The target is uL10, a protein of the large ribosomal subunit. The starting binder, a helical minibinder of 67 residues, lays its first and third helices against a largely nonpolar site with charged residues at its margins.

Target sequence: MDRAEKAEAVSSLNATLSNAASVVIVRNLGLTVAQSTVLRQQMRDAGANFRVTKNRLAKIALDGTSYTGIGELLTGPTAIASSTDPVAAAKIAVEFAKTNDKLEIVGGGMGDVILDVEGVKALASLPSLDELRGKLVGLLQAPATKVAQIAAAPAGQLARVFGAYGAKEAA

Starting binder: QSLKYIIAQLVIKFHQLKKEFKRKGIKDEDLLWKAFKKYERKFLKENGYSEEDIKIISNYVDDHLRQ

A model of the two together, with the target as the first chain:
């Protein structure tokens, strides 16, 4: 890889990591080409980026991101999974590792927080965005009718931080 | 910050606190939960959630963590 190709790889990875809500570091302990292809497809289907690059280049790509602390995890034959969904990369990596002992979960990052293996697994355990919205809508739809039922419906609606999720505030 | 991101951060914080308490030899689960609930409330208020929303989110997070 020449100097220009290295610079472009670093720039591309830096841009991807800068936009990621979470990052997972995995180690390839002997995946076949077929197994690697399945993993890459599962990551793509979940909206996650999966990148294999030399550790020195990956460490340089961390500069300017919130993930500089994961640089110490980049030892041996590692790959970087990342996603703008905070759970997707972790969920795919953890699920794949359950059925294939040639993929090792090393750790990761979410925001400026560095995750060990248990942290990545905890992150992977959260439900999908749709399941989460369903569960919260159910909780928010528990009877608040005693508050809103008669007087306040037209005048009492309040804008909330939840507006993006469609959650409703019961007065 | 999306609601999913907020909840993910709370779950990660709980596991970080649990690991820290284990490292310090603190086995009192009530102290762990008290520390977490103090953090959770502060974190949610700083992210602009109302008291009513905090109660709803906190209940979900409690149910998830106690599984």
């Amino acid at each position: 890889m020449d100097r220009a190709e290295k610079a472009e790889a670093v720039s591309s990875l830096n841009a991807t990591l800068s936009n990621a809500a979470s990052v997972v570091i995995v180690r390839n302990l002997g995946l076949t080409v077929a197994q690697s292809t399945v993993l890459r497809q599962q990551m793509r289907d979940a909206g996650a980026n999966f990148r294999v690059t030399k550790n020195r280049l990956a460490k340089i790509a961390l500069d300017g991101t919130s993930y500089t602390g994961i640089g110490e995890l980049l030892t041996g034959p590692t790959a970087i999974a990342s996603s703008t969904d905070p759970v997707a990369a972790a969920k795919i990596a953890v699920e794949f590792a359950k059925t294939n002992d040639k993929l090792e979960i090393v750790g990761g990052g979410m925001g400026d927080v560095i995750l060990d293996v248990e942290g990545v697994k905890a992150l992977a355990s959260l439900p999908s965005l749709d399941e989460l919205r369903g569960k919260l809508v159910g909780l928010l739809q528990a009877p608040a009718t005693k508050v809103a039922q008669i007087a306040a419906a037209p005048a009492g609606q309040l804008a909330r931080v939840f507006g993006a999720y469609g959650a409703k505030e019961a007065a | 910050q999306s609601l999913k991101y907020i909840i993910a951060q709370l779950v990660i914080k709980f596991h970080q606190l649990k690991k820290e308490f284990k490292r310090k030899g603190i086995k009192d689960e009530d102290l762990l939960w008290k520390a977490f609930k103090k953090y959770e409330r502060k974190f949610l208020k700083e992210n602009g959630y109302s008291e009513e929303d905090i109660k709803i989110i906190s209940n979900y997070v409690d149910d998830h963590l106690r599984q």

Binder helix 1 reaches target residues including P86, M110, A122 and L132, while helix 3 lies along target L126 through L140. Every structure and binding outcome here comes from computation, and none from experiment. Each round modifies the current lead, the best design so far, and is compared with it.

## Round 1

The binder receives S2→A and H64→F. S2 has no stable target contact, while H64 rests against target L126. The variant is less likely to bind, by the model, and is dropped. It yields no reliable pose. Losing histidine's polar ring may matter, but the two replacements cannot be separated.

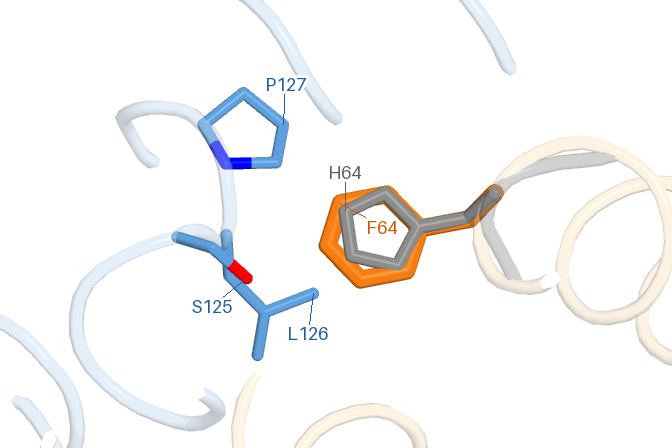
H64→F, overlaid on the earlier pose near target S125, L126 and P127, with the old side chain gray, the new one orange and target residues blue. Dashes in these pictures mark polar contacts in a single prediction; the description keeps to bonds found in a majority of the models.

## Round 2

L3→I changes a helix 1 residue that lies against target L136. Predicted affinity is essentially unchanged, and the lead stays. In a shifted pose, I3 only grazes target L136, L139 and L140, while binder D53 and I57 reach L139. These small rearrangements may offset one another.

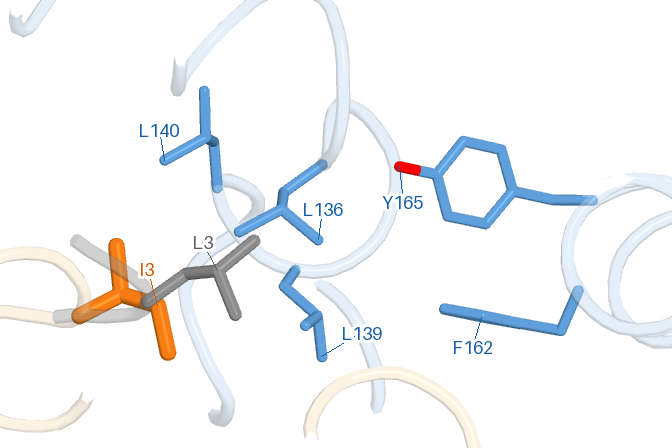
L3→I with target L136, L139, L140, F162 and Y165.

## Round 3

L3→G is paired with Y60→H. Binder L3 touches target L136, and Y60 covers target L132, K135, L136 and L139. Predicted affinity is much lower, so neither is kept. No trustworthy pose emerges, though both replacements remove nonpolar surface facing the target's leucines, and glycine may also loosen the helix.

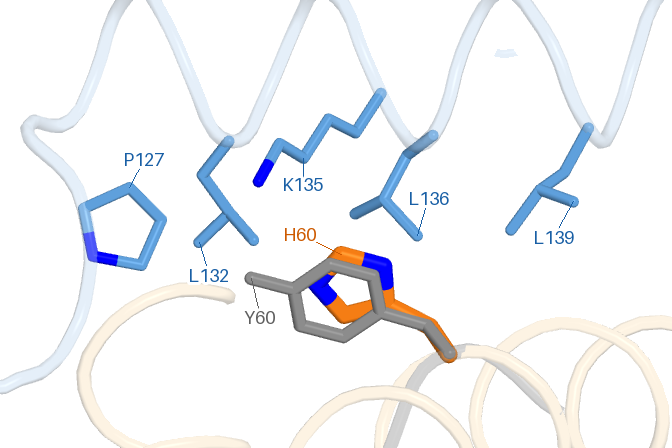
Y60→H on the earlier pose, beside target P127, L132, K135, L136 and L139.

## Round 4

K4→M replaces a binder lysine that forms a salt bridge with target D85 and lies against P86, V87, L129 and L132. The model finds this variant more likely to bind, and it becomes the current lead. M4 retains target P86, L129 and L132, and binder Y60 gains P127. A flexible, uncharged chain apparently suits these nonpolar surroundings enough to outweigh the lost salt bridge.

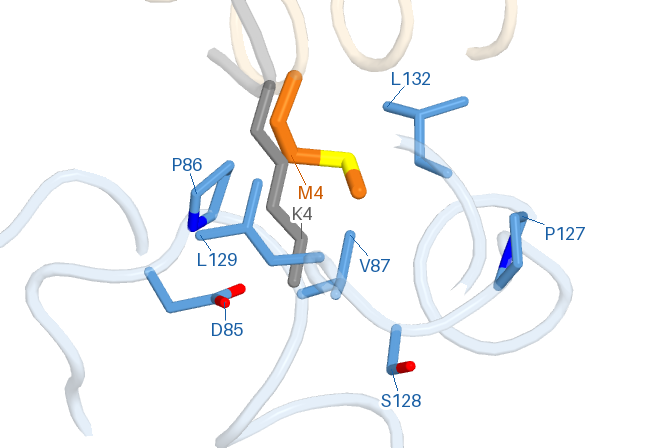
K4→M among target D85, P86, V87, P127, S128, L129 and L132.

## Round 5

In helix 3, I56→Y alters a residue touching target L139 and L140. Predicted affinity is lower, and isoleucine stays. Y56 meets the same leucines, but the pose moves, perhaps to accommodate the larger ring. The contacts alone do not explain the decline.

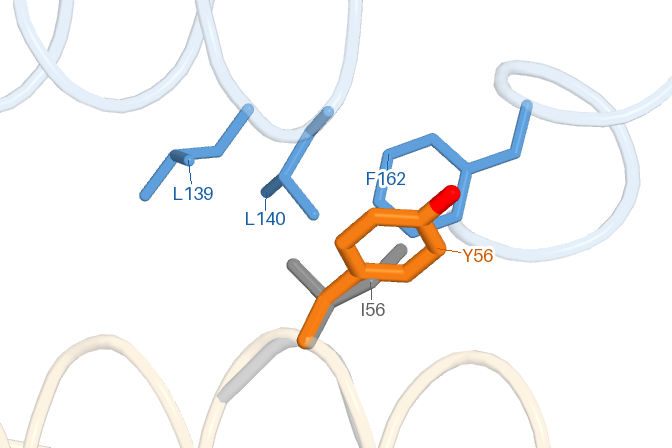
I56→Y, with the old binder overlaid on the new pose, near target L139, L140 and F162.

## Round 6

This round combines M4→F, D53→Q and I56→V. In the current lead, M4 touches target P86, L129 and L132, D53 forms a salt bridge with target K146, and I56 meets target L139 and L140. The combination is far less likely to bind, by the model, and is discarded.

F4 adds target V87 and L126, V56 keeps its leucines, and Q53 exchanges the salt bridge for contact with L140 and a hydrogen bond to the Q141 backbone. The pose shifts, parting binder Q9 from target M110 and binder I12 from L123. New contacts elsewhere evidently do not compensate.

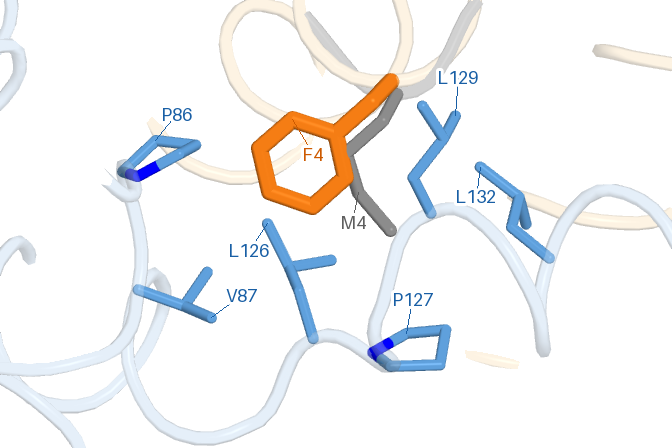
M4→F, with the old binder on the new pose, among target P86, V87, L126, P127, L129 and L132.

## Round 7

Q1→P accompanies Y60→F. Binder Q1 has no lasting contact, whereas Y60 lies against target P127, L132, K135 and L136. Predicted affinity is higher, and both replacements enter the current lead. P1 stays off the target, and F60 keeps its neighbors except K135. Binder M4, I7 and D53 gain target V87, L126 and L140, respectively. Removing the hydroxyl plausibly suits this nonpolar patch, although a contribution from proline cannot be excluded.

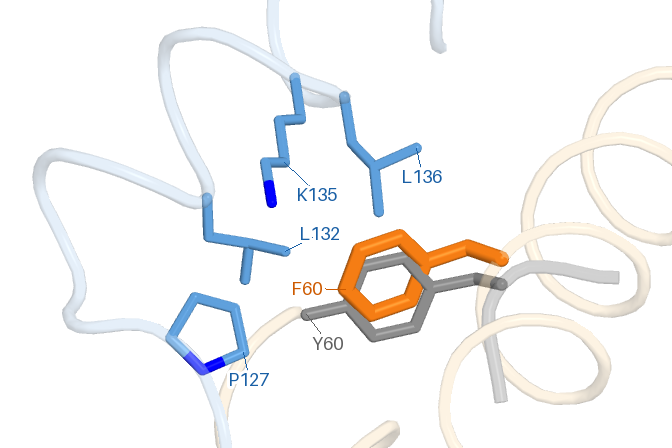
Y60→F against target P127, L132, K135 and L136.

## Round 8

E52→K reverses the charge of a binder residue that just brushes target Q141. The model sees no real difference, and the lead is retained. K52 makes no persistent contact, suggesting that charge matters little at this peripheral position.

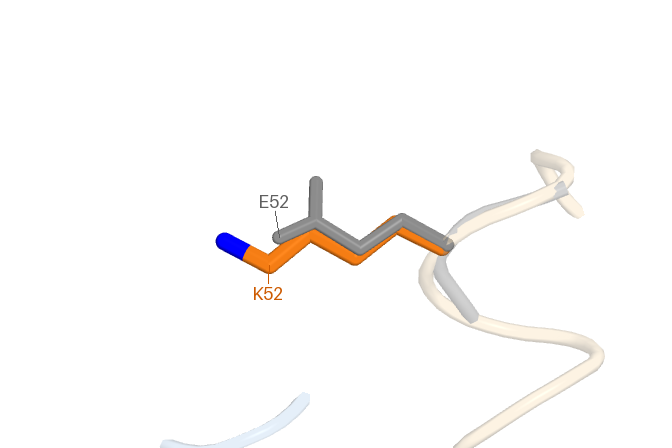
E52→K, with the old binder on the new pose and no target residue close enough to draw.

## Round 9

The replacements are Q9→V and I57→F, at residues touching target M110 and L140, respectively. Predicted affinity is sharply lower, and both are set aside. Each new side chain keeps its partner, but binder Y5 loses target A21 and P86, and binder L3 loses L140. Valine's poor helix propensity or phenylalanine's bulk could be unsettling helix 1.

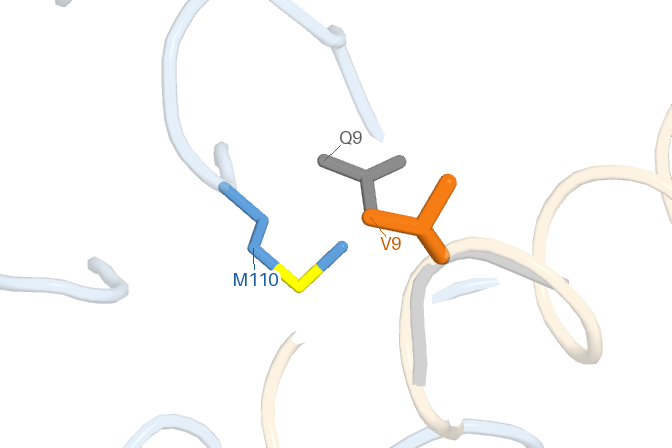
Q9→V beside target M110, with the old binder overlaid on the new pose.

## Round 10

L3→S, Y5→T and D53→P come together. Binder L3 contacts target L136 and L140, and Y5 spans target A21, P86 and M110. D53 touches target L140 and hydrogen-bonds to the Q141 backbone. By the model, the variant is much less likely to bind, and it goes no further. In the altered pose, S3 loses contact, T5 scarcely reaches target P86, and P53 meets I150. Smaller polar side chains probably leave nonpolar surface uncovered, and proline may disturb helix 3.

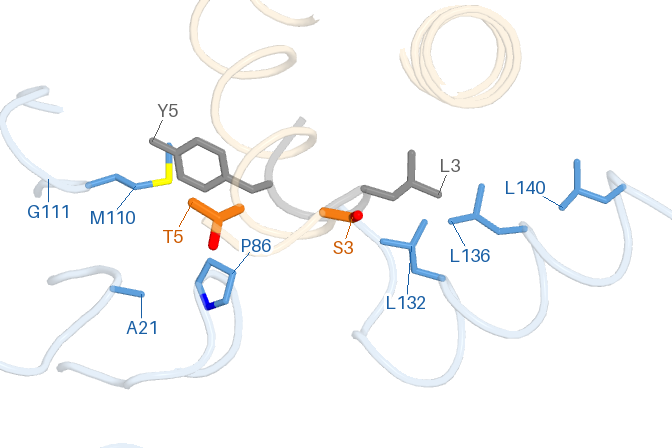
L3→S and Y5→T with target A21, P86, M110, G111, L132, L136 and L140.

## Round 11

K24→R exchanges basic residues at a helix 1 position with no steady hold on the target. Predicted affinity stays level, leaving the lead in place. R24 also makes no lasting contact, as expected for a conservative replacement outside the interface.

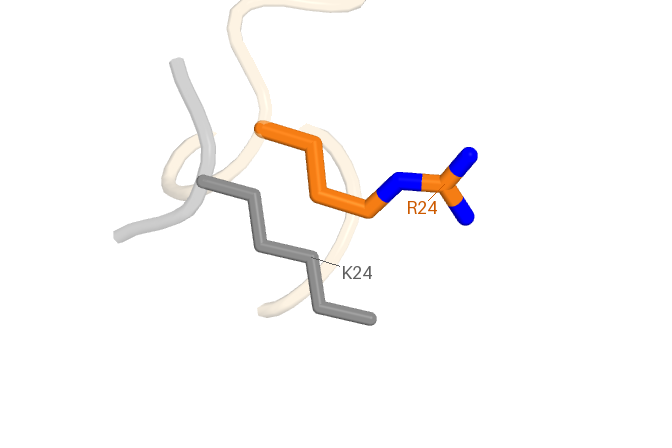
K24→R, with no target residue near enough to show.

## Round 12

L31→A shortens a helix 2 residue that does not engage the target. The variant is about as likely to bind, by the model, and is not adopted. A31 likewise makes no contact. Binder L3 and I57 both lose target L140, which suggests those contacts are dispensable.

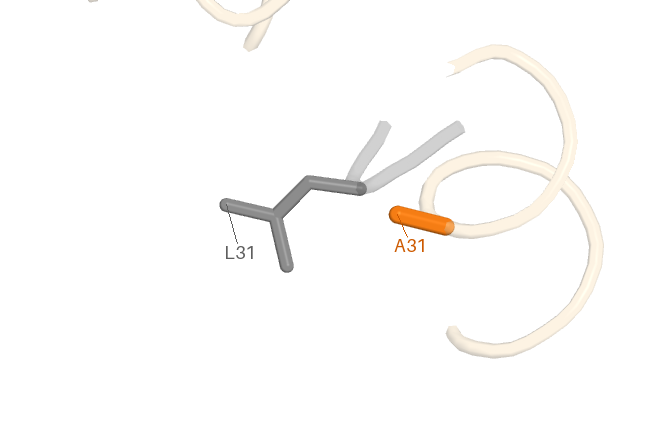
L31→A, with no target residue within drawing range.

## Round 13

Q9→M is combined with W33→M and D62→N. Of these binder residues, only Q9 has a regular partner, target M110. Predicted affinity hardly moves, and the lead is unchanged. M9 keeps that partner, M33 and N62 remain uninvolved, and binder I12 trades target G119 for V113. Position 9 seems to accept a long, flexible chain, whether polar or not.

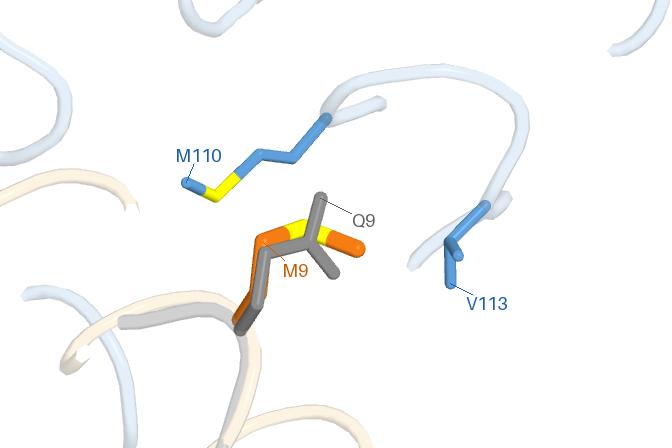
Q9→M next to target M110 and V113.

## Round 14

M4→I introduces branching where the binder meets target P86, V87, L129 and L132. The model rates this design less likely to bind, so methionine remains. I4 no longer reaches target L129, the pose shifts, and binder I7 loses target L126. Since both side chains are nonpolar, methionine's reach and flexibility probably make the difference.

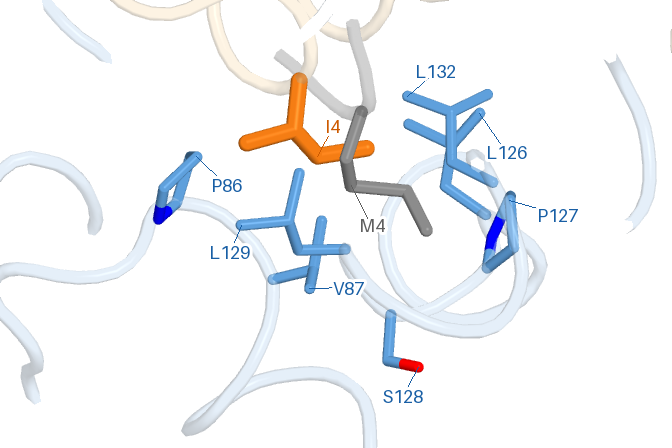
M4→I among target P86, V87, L126, P127, S128, L129 and L132.

## Round 15

This round tests L3→D, A8→L and H15→N. Binder L3 touches target L136 and L140, A8 sits against target M110, and H15 has no stable partner. Predicted affinity is far lower, and all are discarded.

D3 and N15 make no steady contact, while L8 reaches target L115, A122, L123 and L126. The pose changes, with binder Y5 leaving target A21 and P86, and binder Q9 leaving M110. Leucine may displace the helix where alanine lets it sit close, though a charge facing the target's leucines could also be responsible.

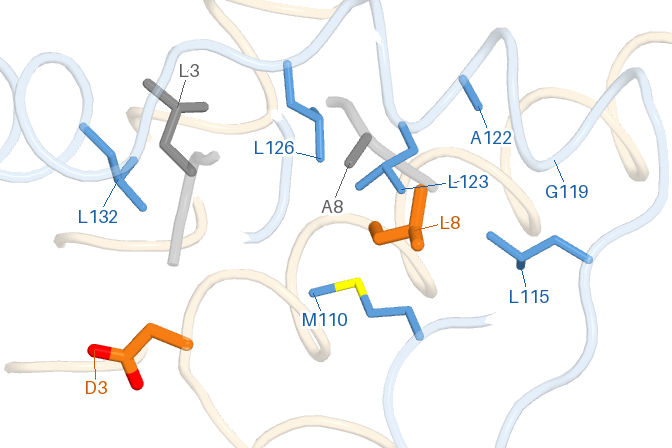
A8→L and L3→D with target M110, L115, G119, A122, L123, L126 and L132.

## Round 16

H64→Y replaces a histidine that, in the current lead, lies against target S125 and L126 and hydrogen-bonds to S125. The variant is much less likely to bind, by the model, and histidine stays. Y64 still bonds to target S125, adds hydrogen bonds to the S125 and L126 backbone, and touches P127. However, binder M4, I7 and V11 lose target V87, L126 and A122, respectively. The larger ring may prop helix 1 away, an idea also compatible with round 1.

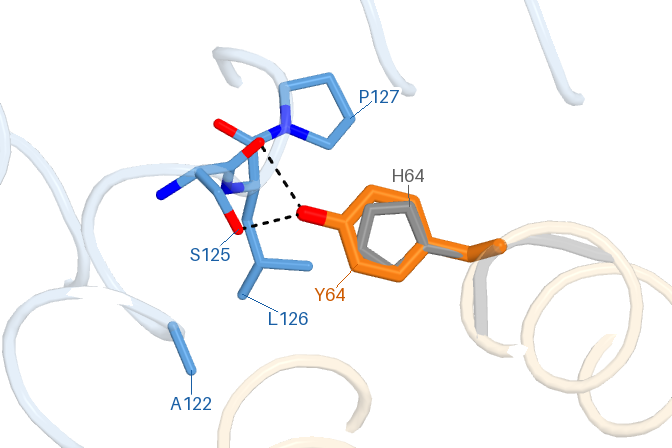
H64→Y, with the old binder on the new pose, near target A122, S125, L126 and P127.

## Round 17

M4→Q, N59→D and F60→Y are made together. Binder M4 contacts target P86, V87, L129 and L132, N59 has no regular partner, and F60 touches target P127, L132 and L136. Predicted affinity is lower, and the lead holds. Q4 hydrogen-bonds to the target P127 backbone but loses V87, Y60 loses P127, and D59 makes no contact. Added polarity at positions 4 and 60 is a plausible cause, consistent with rounds 4 and 7.

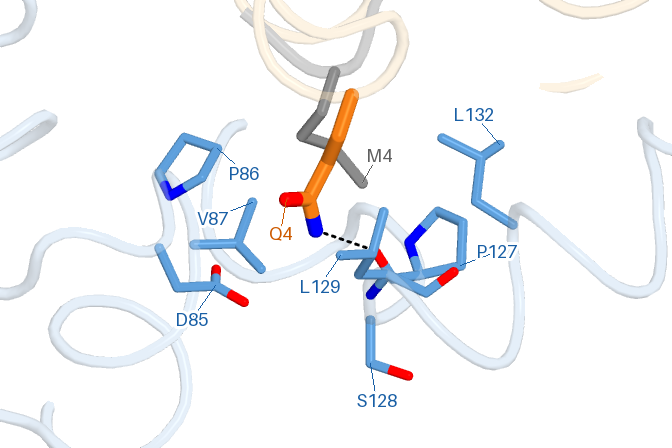
M4→Q among target D85, P86, V87, P127, S128, L129 and L132.

## Round 18

L3→P joins F14→M and F43→L. Binder L3 rests on target L136 and L140, while neither phenylalanine has a steady target contact. The model makes this design more likely to bind, and it becomes the current lead.

The pose shifts, placing P3 against target V161 and F162, while binder M4 and I7 leave target L132. M14 and L43 stay off the interface. Proline is often tolerated in a helix's first turn and here finds a different nonpolar patch, but the other replacements may contribute by repacking the binder.

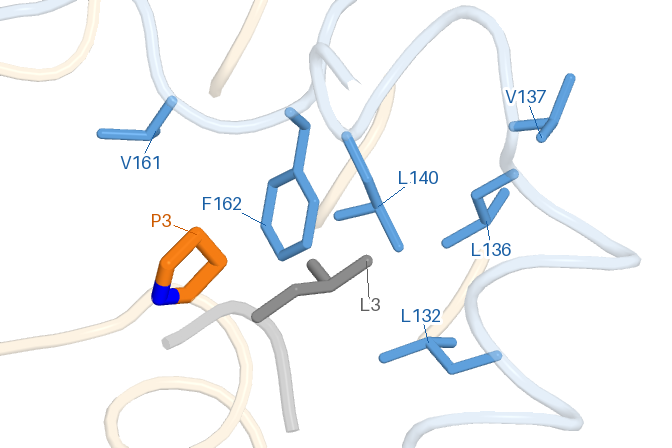
L3→P with target L132, L136, V137, L140, V161 and F162.

## Round 19

The binder receives H15→N, D53→R and F60→L. In the current lead, H15 lies against target E118 and G119 and hydrogen-bonds to D116 and the G119 backbone. D53 skims target V161, and F60 covers target L126 and P127. Predicted affinity is much lower, and the variant is dropped. Without a dependable pose the cause is uncertain, though losing histidine's hydrogen bonds or phenylalanine's broad ring could account for it.

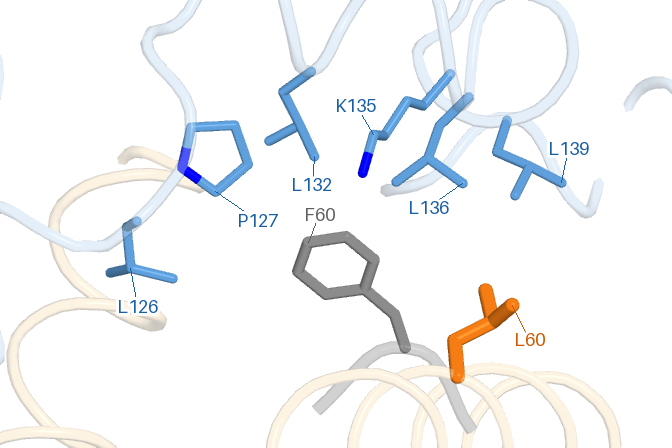
F60→L on the earlier pose, near target L126, P127, L132, K135, L136 and L139.

## The resulting design

The best design overall comes from round 18 and carries Q1→P, L3→P, K4→M, F14→M, F43→L and Y60→F. Its predicted affinity is far higher than that of the start, and its interface is modelled with confidence.

Final binder: PSPMYIIAQLVIKMHQLKKEFKRKGIKDEDLLWKAFKKYERKLLKENGYSEEDIKIISNFVDDHLRQ

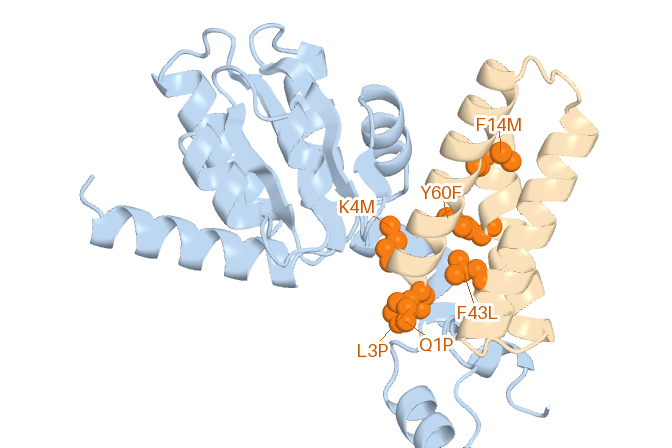
The whole final complex, with the target pale blue, the binder pale orange and side chains that differ from the start as orange spheres.

The predictions favor a mostly nonpolar face on binder helix 1. Methionine at position 4, against target P86, V87 and L126, has the clearest support, outperforming lysine and isoleucine in single replacements. Position 3 appears to prefer a nonpolar residue, with proline meeting target V161 and F162. Binder Y5, a small A8, Q9 and I12 surround target M110, while I7 and V11 cover target L126.

Polar contacts border this face, with binder H15 and K19 engaging target D116. On helix 3, the predictions favor phenylalanine at position 60, over target L126 and P127, and histidine at position 64, hydrogen-bonded to target S125.

The model argues against tyrosine at positions 56 and 64. More tentatively, since these were tested only in combination, it disfavors glycine or polar residues at position 3, a smaller side chain at 5, and added bulk at 8. Above all, the predictions favor keeping helix 1 seated, since new contacts that come at its expense often accompany lower predicted affinity.